The target is a thioesterase from Spiribacter, an enzyme of the class that hydrolyses thioester bonds.

Target sequence: MARVHVALPETLPFVTRLTVRVTDLNYGGHVGNDTVLAFCQQARAEFFAALGYRELDVEGLGIIVADAAIQYRAEAFAGDHLEIAVGAHDHNRRGCDLAYRLHRPADDTEIARAKTGIVFFDYRERRIAHAPEAFRERLAQRFHTP

Starting binder, a 76-residue minibinder: SAAEEFRELIREKLEDYKKQALEALESGDDDSGPVEIQLNVDSEFIPPVEDLVREFEQFMDDNGLSKNFSFQLVVS

Predicted structure:
């Protein structure tokens, strides 16, 4: 059976947490679609920080988020505690995808799935760069992923 | 050029999203919910992609996929 449009790898080794604030709510009183991407942006920054990077300096290169795909499953509300699991997959010459799973543990509800495609960019030469081998080495070392 | 490199990257991503959308049609799974797709374009490297986006949107319409997916080009 064909499955859902945002595929997740079997493991997402980095996990971070947040509590939904009232300022995260849209006019309808729940977390909106654009806010899910903002939560992913924060989790991505923490993911890179756990590897010892900032997004403007990953082995001397910046990263650019070229695309995103989001699949919404359930609503989240102010006061909800969410876990966001993050992992890298589908590595290629220019970068990889980052996958995200947003989950509310209190009632075991998946809030959303997301993917961002990242590419490495050399801001000095102003061109897309090759993904640094050291990035994948650091991922394997930190997370022991196959 | 950087713009040409980003155009080719976007072409590849749109082709992949077309494939994913056709696979979703086969599932018919309402539990999946709608999928929002965004392409991000840096205002300093704006690739000529209007033709690619138009073709993608036409593909989605022609295949009855527009209600299951939303698509947005974001310029920053």

The site centres on a target strand running from Ile64 to Tyr72, whose backbone pairs with the binder's first strand. Beside it, the binder's first helix covers a nonpolar patch formed by target Ile64, Val119, Phe121 and Ile128. Target Asp67, Arg94, Lys115, Arg126 and Arg127 supply charged partners. All structures and effects on binding described here are computed, not measured. Each trial mutates the best design so far, called the reference, and is compared with it.

Binder Glu5, in the first helix, forms a salt bridge with target Arg127, rests against Ile128 and hydrogen-bonds to its backbone. We need a binder at least as good as the reference: does E5D clear that bar?

Result: Yes, it is predicted to match the reference, but a tie is not carried forward. The shorter aspartate keeps the salt bridge and lets go of target Ile128, which suggests that this contact is dispensable.

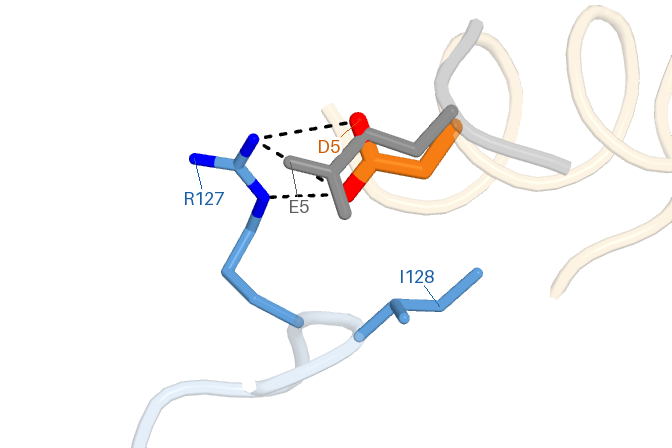
E5D beside target Arg127 and Ile128, with the old side chain gray, the new one orange and target residues blue. The close-ups each come from a single predicted structure, whose polar contacts are dashed; the discussion ignores those that don't recur across predictions.

Further along that helix, binder Tyr17 hydrogen-bonds to target Asp67 and Lys115 and lies against Asp67 and Ala69. After Y17F, does the binder hold the target more or less avidly?

Result: Less avidly, by prediction. Phenylalanine keeps the ring yet makes no lasting target contact. The missing hydroxyl probably both supplies the hydrogen bonds and holds the ring in place.

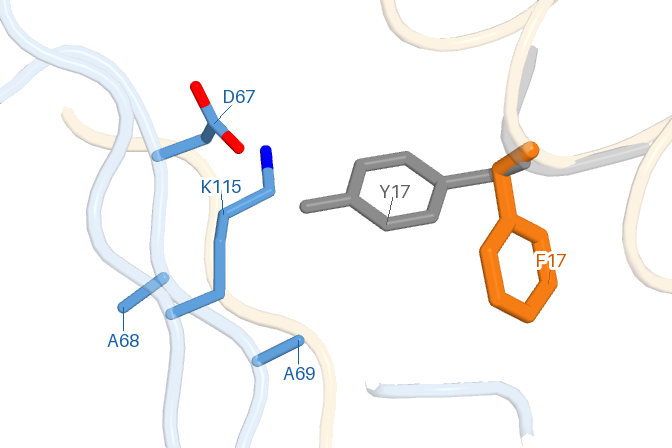
Y17F with target Asp67, Ala69 and Lys115.

Binder Ser27, also in the first helix, has no stable contact with the target. Should we worry that S27L will wreck binding?

Result: No, it is expected to leave binding alone. Leucine only grazes target Arg3. Binder Asp29 picks up contacts with target Met1 and Ala2, to no evident benefit.

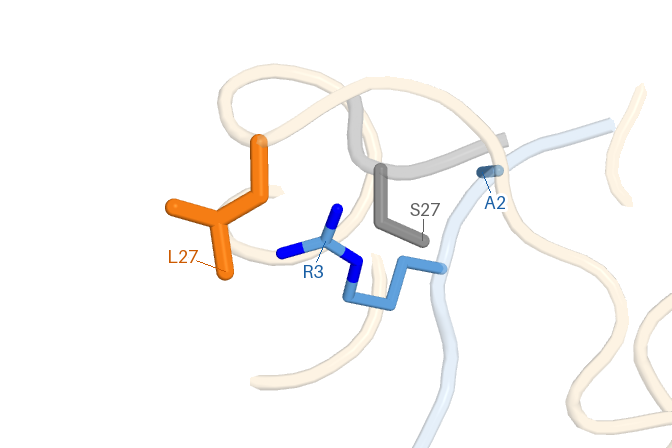
S27L near target Ala2 and Arg3.

Binder Leu39, in the first strand, just brushes target Ala66 and Asp67. Does L39W bring stronger binding than the reference?

Result: No, predicted binding weakens greatly. Tryptophan presses against target Asp67 and new contacts appear elsewhere, but binder Leu9 leaves target Val119 and binder Glu5 loses its hydrogen bond to target Ile128. The bulky ring may shift how the first helix sits.

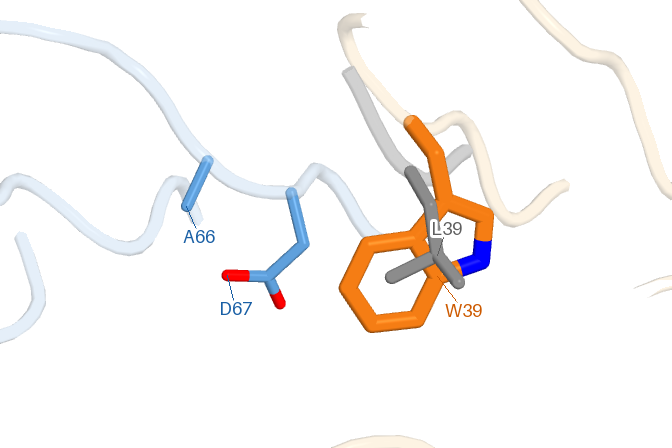
L39W with target Ala66 and Asp67.

Binder Phe69, in the second strand, makes no persistent target contact. Is the F69Y variant at least as good as the reference?

Result: Yes, the two are computed to be about equal. Tyrosine touches and hydrogen-bonds to target His5, and binder Ser32 gains a hydrogen bond to target Gln71. Such bonds may do little more than replace bonds to water.

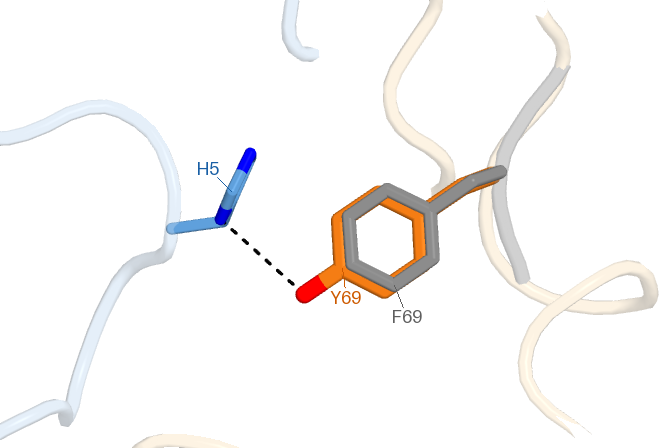
F69Y beside target His5.

Binder Gly33 sits in a loop, skimming target His5, Gln71 and Tyr72. Does G33N make binding more or less avid?

Result: Apparently neither; modelled binding looks unchanged. Asparagine hydrogen-bonds through its backbone to target Gln71 and also bonds to the backbone of target Tyr72. The contacts do not explain why this brings no gain.

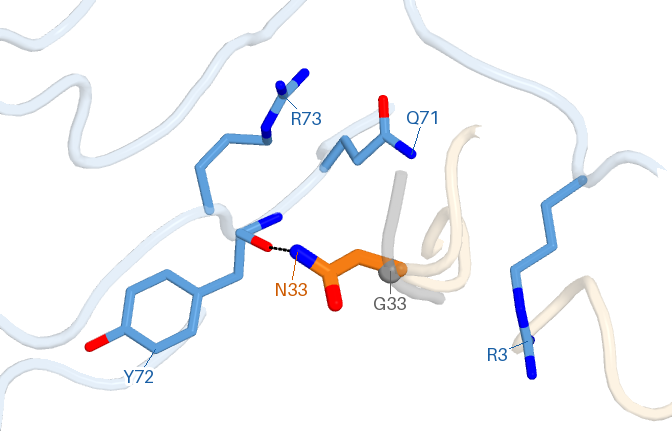
G33N with target Arg3, Gln71, Tyr72 and Arg73.

The reference is still the starting design, in which binder Phe69 has no firm hold on the target. Is there reason to fear F69V?

Result: No, predicted binding stays much the same. Valine meets target Val4, and contacts shuffle elsewhere: binder Pro34 pairs with the backbone of target Tyr72, for example, while binder Phe6 leaves target Ile64 and Phe121. Gains and losses may cancel.

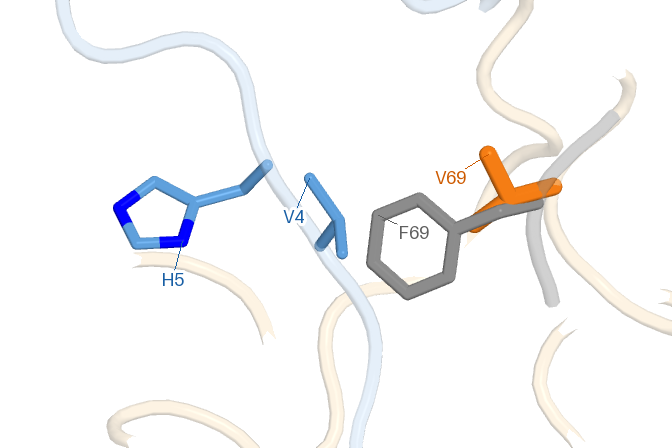
F69V near target Val4 and His5.

Binder Phe6, in the first helix, lies against target Ile64, Phe121 and Ile128. Does F6M strengthen binding?

Result: Yes, stronger binding is predicted, and this variant becomes the reference. Methionine itself contacts only target Ile128, but binder Ala2 now reaches target Arg127 and binder Leu9 reaches target Ile128. Binder Glu5 loses its hydrogen bond to that isoleucine, and binder Phe45 eases off target Arg126. A flexible nonpolar side chain may let the helix settle better than a rigid ring does.

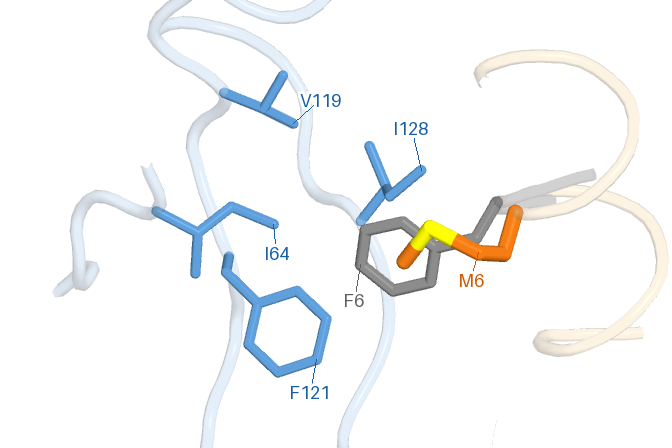
F6M with target Ile64, Val119, Phe121 and Ile128.

Binder Gln38, in the first strand, pairs backbone to backbone with target Ala68. Does Q38R measure up to the new reference?

Result: Yes, it draws level in the prediction. Arginine keeps the pairing, adds a salt bridge to target Asp34 and leans on target Leu37. The backbone bond, shared by both versions, may be what counts here.

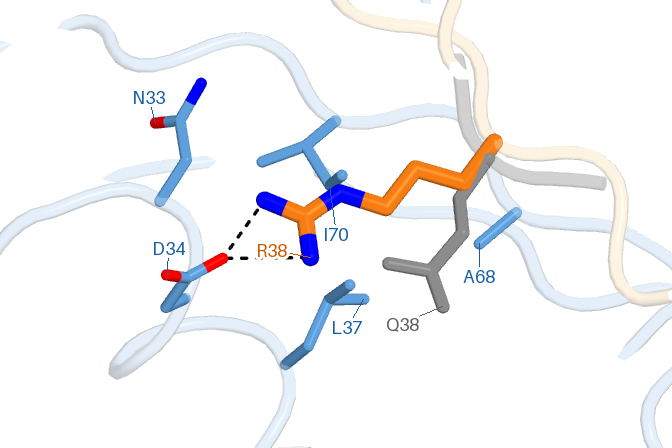
Q38R with target Asp34, Leu37 and Ala68.

Binder Phe45, in the second helix, now only skims target Phe121 and Arg126. After F45W, is the grip tighter or looser?

Result: Neither, as modelled. Tryptophan merely brushes target Arg126, while the backbone of binder Gly33 gains a hydrogen bond to target Gln71. The larger ring seems to find no extra surface to cover.

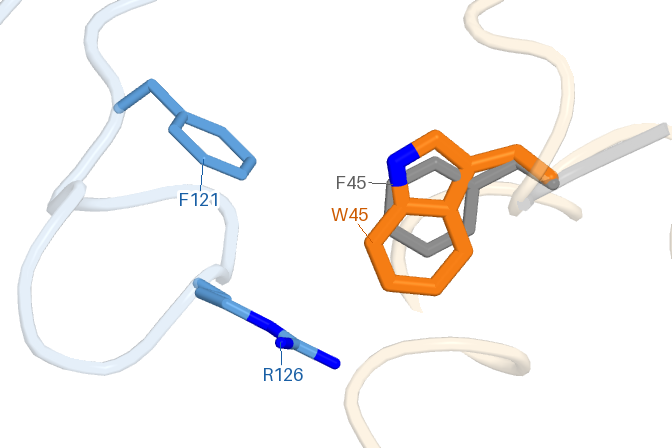
F45W beside target Phe121 and Arg126.

Binder Tyr17 still touches target Asp67 and hydrogen-bonds to it and to target Lys115. Should Y17L worry us?

Result: Yes, binding is predicted to worsen sharply. Leucine has no steady partner, and binder Ala2 loses target Arg127. As with phenylalanine, a purely nonpolar side chain seems unable to serve this charged spot.

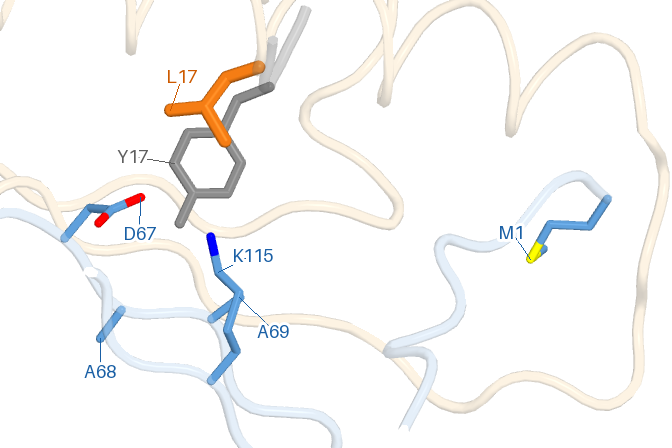
Y17L with target Asp67, Ala69 and Lys115.

Binder Met6 rests on target Ile128. Does M6Q bind more strongly than the reference?

Result: No, computed binding is far weaker. Glutamine still touches target Ile128, though binder Lys13 slips off target Ala66. Glutamine is close to methionine in size and flexibility, so the likely cost is placing a polar amide against a nonpolar patch.

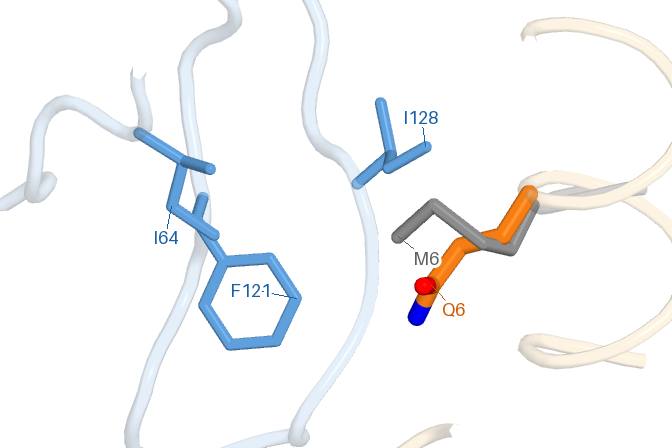
M6Q with target Ile64, Phe121 and Ile128.

Binder Glu36, in the first strand, lies against target Asn33 and Ile70, hydrogen-bonding to the former and pairing with the backbone of the latter. Does E36K meet the standard of the reference?

Result: Yes, it is expected to match it. Lysine keeps the backbone pairing, still touches target Asn33 and forms a salt bridge with target Asp34. The sign of the charge seems to matter little here.

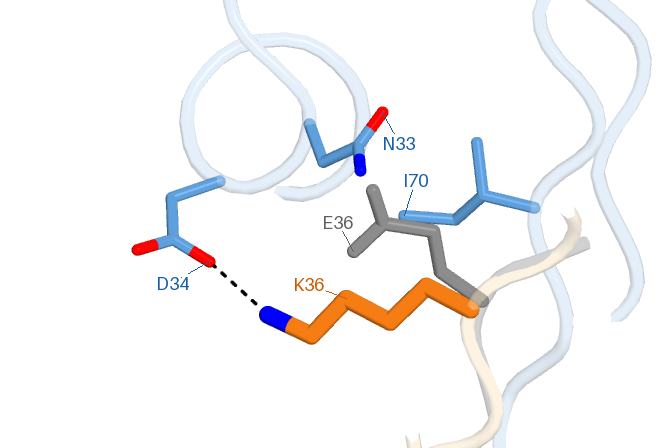
E36K with target Asn33, Asp34 and Ile70.

Binder Ser32, in a loop, hydrogen-bonds to target Gln71. With S32Y, is binding more avid or less?

Result: Neither, according to the prediction. Tyrosine gives up the hydrogen bond and lies against target His5 and Gln71, apparently an even trade.

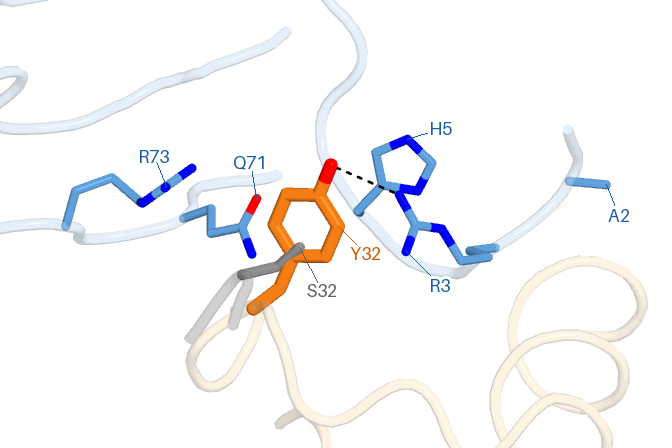
S32Y near target His5, Gln71 and Arg73.

Binder Asp42, at the end of the first strand, forms a salt bridge with target Arg126. Should we be concerned about D42Y?

Result: Yes, binding is predicted to worsen. Tyrosine reaches target Ile64 and hydrogen-bonds to the backbone of target Val65, but the salt bridge goes, and binder Ala2, Leu9 and Lys13 all lose packing. The new contacts probably cannot repay those losses.

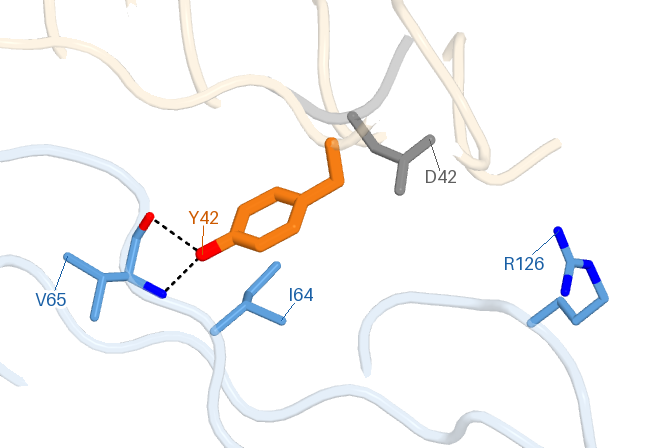
D42Y with target Ile64, Val65 and Arg126.

Consider again binder Tyr17, with its hydrogen bonds to target Asp67 and Lys115. Does Y17T bring about stronger binding?

Result: No, modelled binding drops steeply. Threonine makes no stable target contact, and binder Glu5 loses its salt bridge to target Arg127. Threonine has a hydroxyl, but presumably too near the backbone. Taken with phenylalanine and leucine, this suggests that the position needs both the polar tip and the reach of tyrosine.

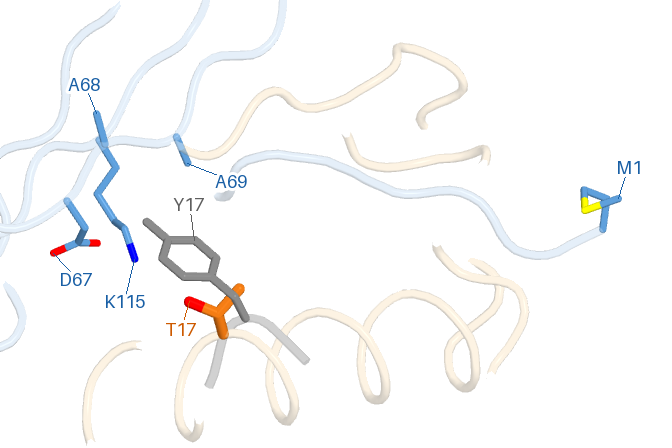
Y17T with target Asp67, Ala69 and Lys115.

Binder Lys13, in the first helix, lies over target Ala66 and Asp67 and forms a salt bridge with the latter, close to the like charge of target Lys115. Does K13E clear the bar set by the reference?

Result: No, it is predicted to fall far short. Glutamate gains a salt bridge to target Lys115 but sits near the negative target residues Asp67 and Asp97, and binder Ala2 and Glu5 both lose target Arg127. Repulsion probably outweighs the new attraction.

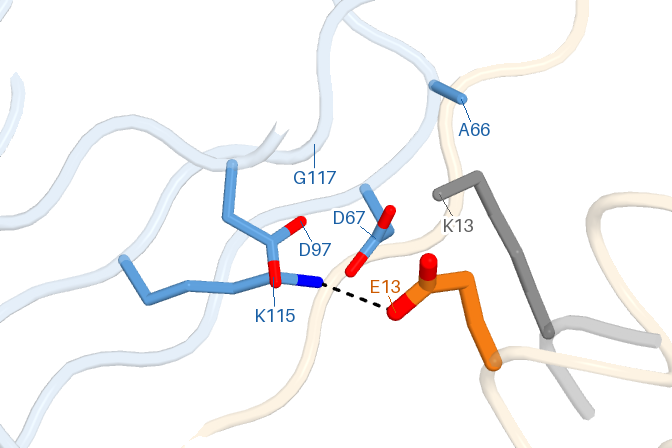
K13E with target Ala66, Asp67, Asp97 and Lys115.

Binder Glu44, in the second helix, forms a salt bridge with target Arg126. After E44D, does the binder hold on more or less avidly?

Result: Much less avidly, as computed. Aspartate hardly reaches the arginine. Binder Phe45 moves against that arginine, but binder Ala2 and Leu9 lose packing. The shortening tolerated at binder position 5 is costly here, probably because this time the salt bridge breaks.

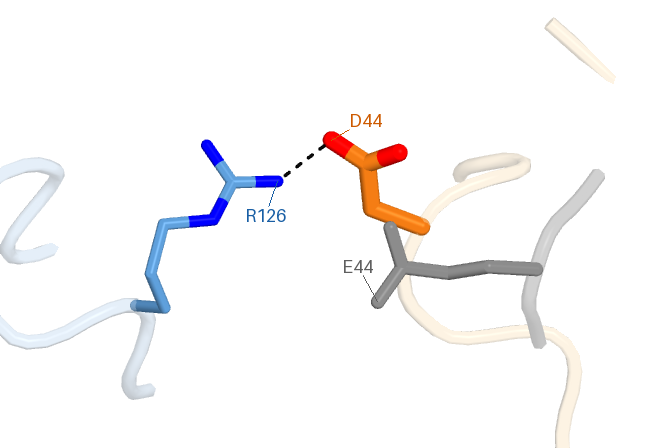
E44D beside target Arg126.

Binder Glu36 still hydrogen-bonds to target Asn33, pairs with the backbone of target Ile70 and touches both residues. Need we worry that E36F will spoil binding?

Result: No, it is predicted to enhance binding, and the mutation is kept. Phenylalanine loses the hydrogen bond to target Asn33 but lies against both residues and preserves the backbone pairing. Its ring probably covers the nonpolar isoleucine better than glutamate or lysine does, with no charge to pull away from water.

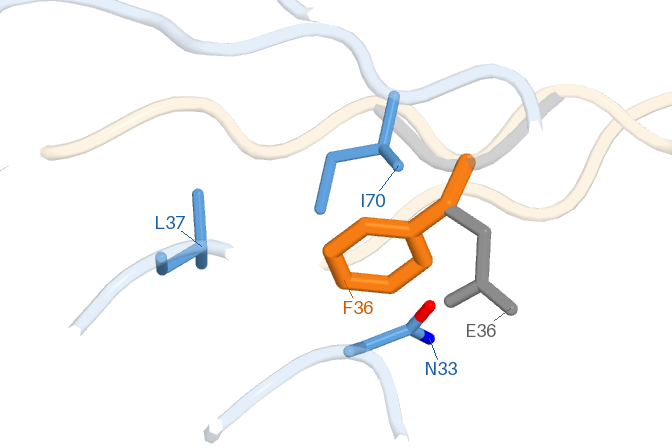
E36F with target Asn33, Leu37 and Ile70.

The best design overall is F6M/E36F. It is predicted to bind better than the starting design, and its interface is modelled with confidence.

Final sequence: SAAEEMRELIREKLEDYKKQALEALESGDDDSGPVFIQLNVDSEFIPPVEDLVREFEQFMDDNGLSKNFSFQLVVS

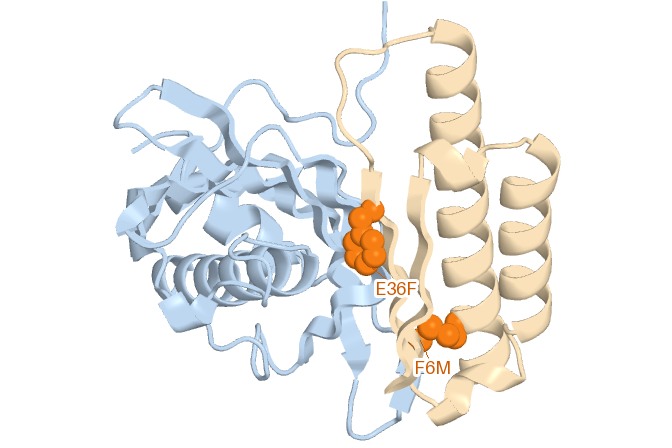
The whole final complex, with the target pale blue, the binder pale orange and the F6M/E36F side chains as orange spheres.

What, then, does this target want? The predictions favor a binder strand whose positions 36, 38 and 40 pair with the backbone of target Ile70, Ala68 and Ala66, with phenylalanine preferred to either charged residue tried at 36. Over the nonpolar patch they favor a flexible, nonpolar Met6 in the binder, helped by its Leu9, against target Ile128 and Val119.

Around target Asp67 they favor the positive charge of binder Lys13 and the long, hydroxyl-tipped binder Tyr17, which also reaches target Lys115. Acidic side chains suit the target's arginines: binder Asp42 and Glu44 for Arg126, and either acid at binder position 5 for Arg127. Binder Glu12 pairs with target Arg94, though no trial tests it.

The predictions disfavor a polar amide at binder position 6, a negative charge at 13, loss of the hydroxyl or its reach at 17, tryptophan's bulk at 39, and broken salt bridges at 42 or 44. The mutations tried at binder positions 27, 32, 33, 38, 45 and 69 leave predicted binding about the same, so an added contact alone is no sign of a better design.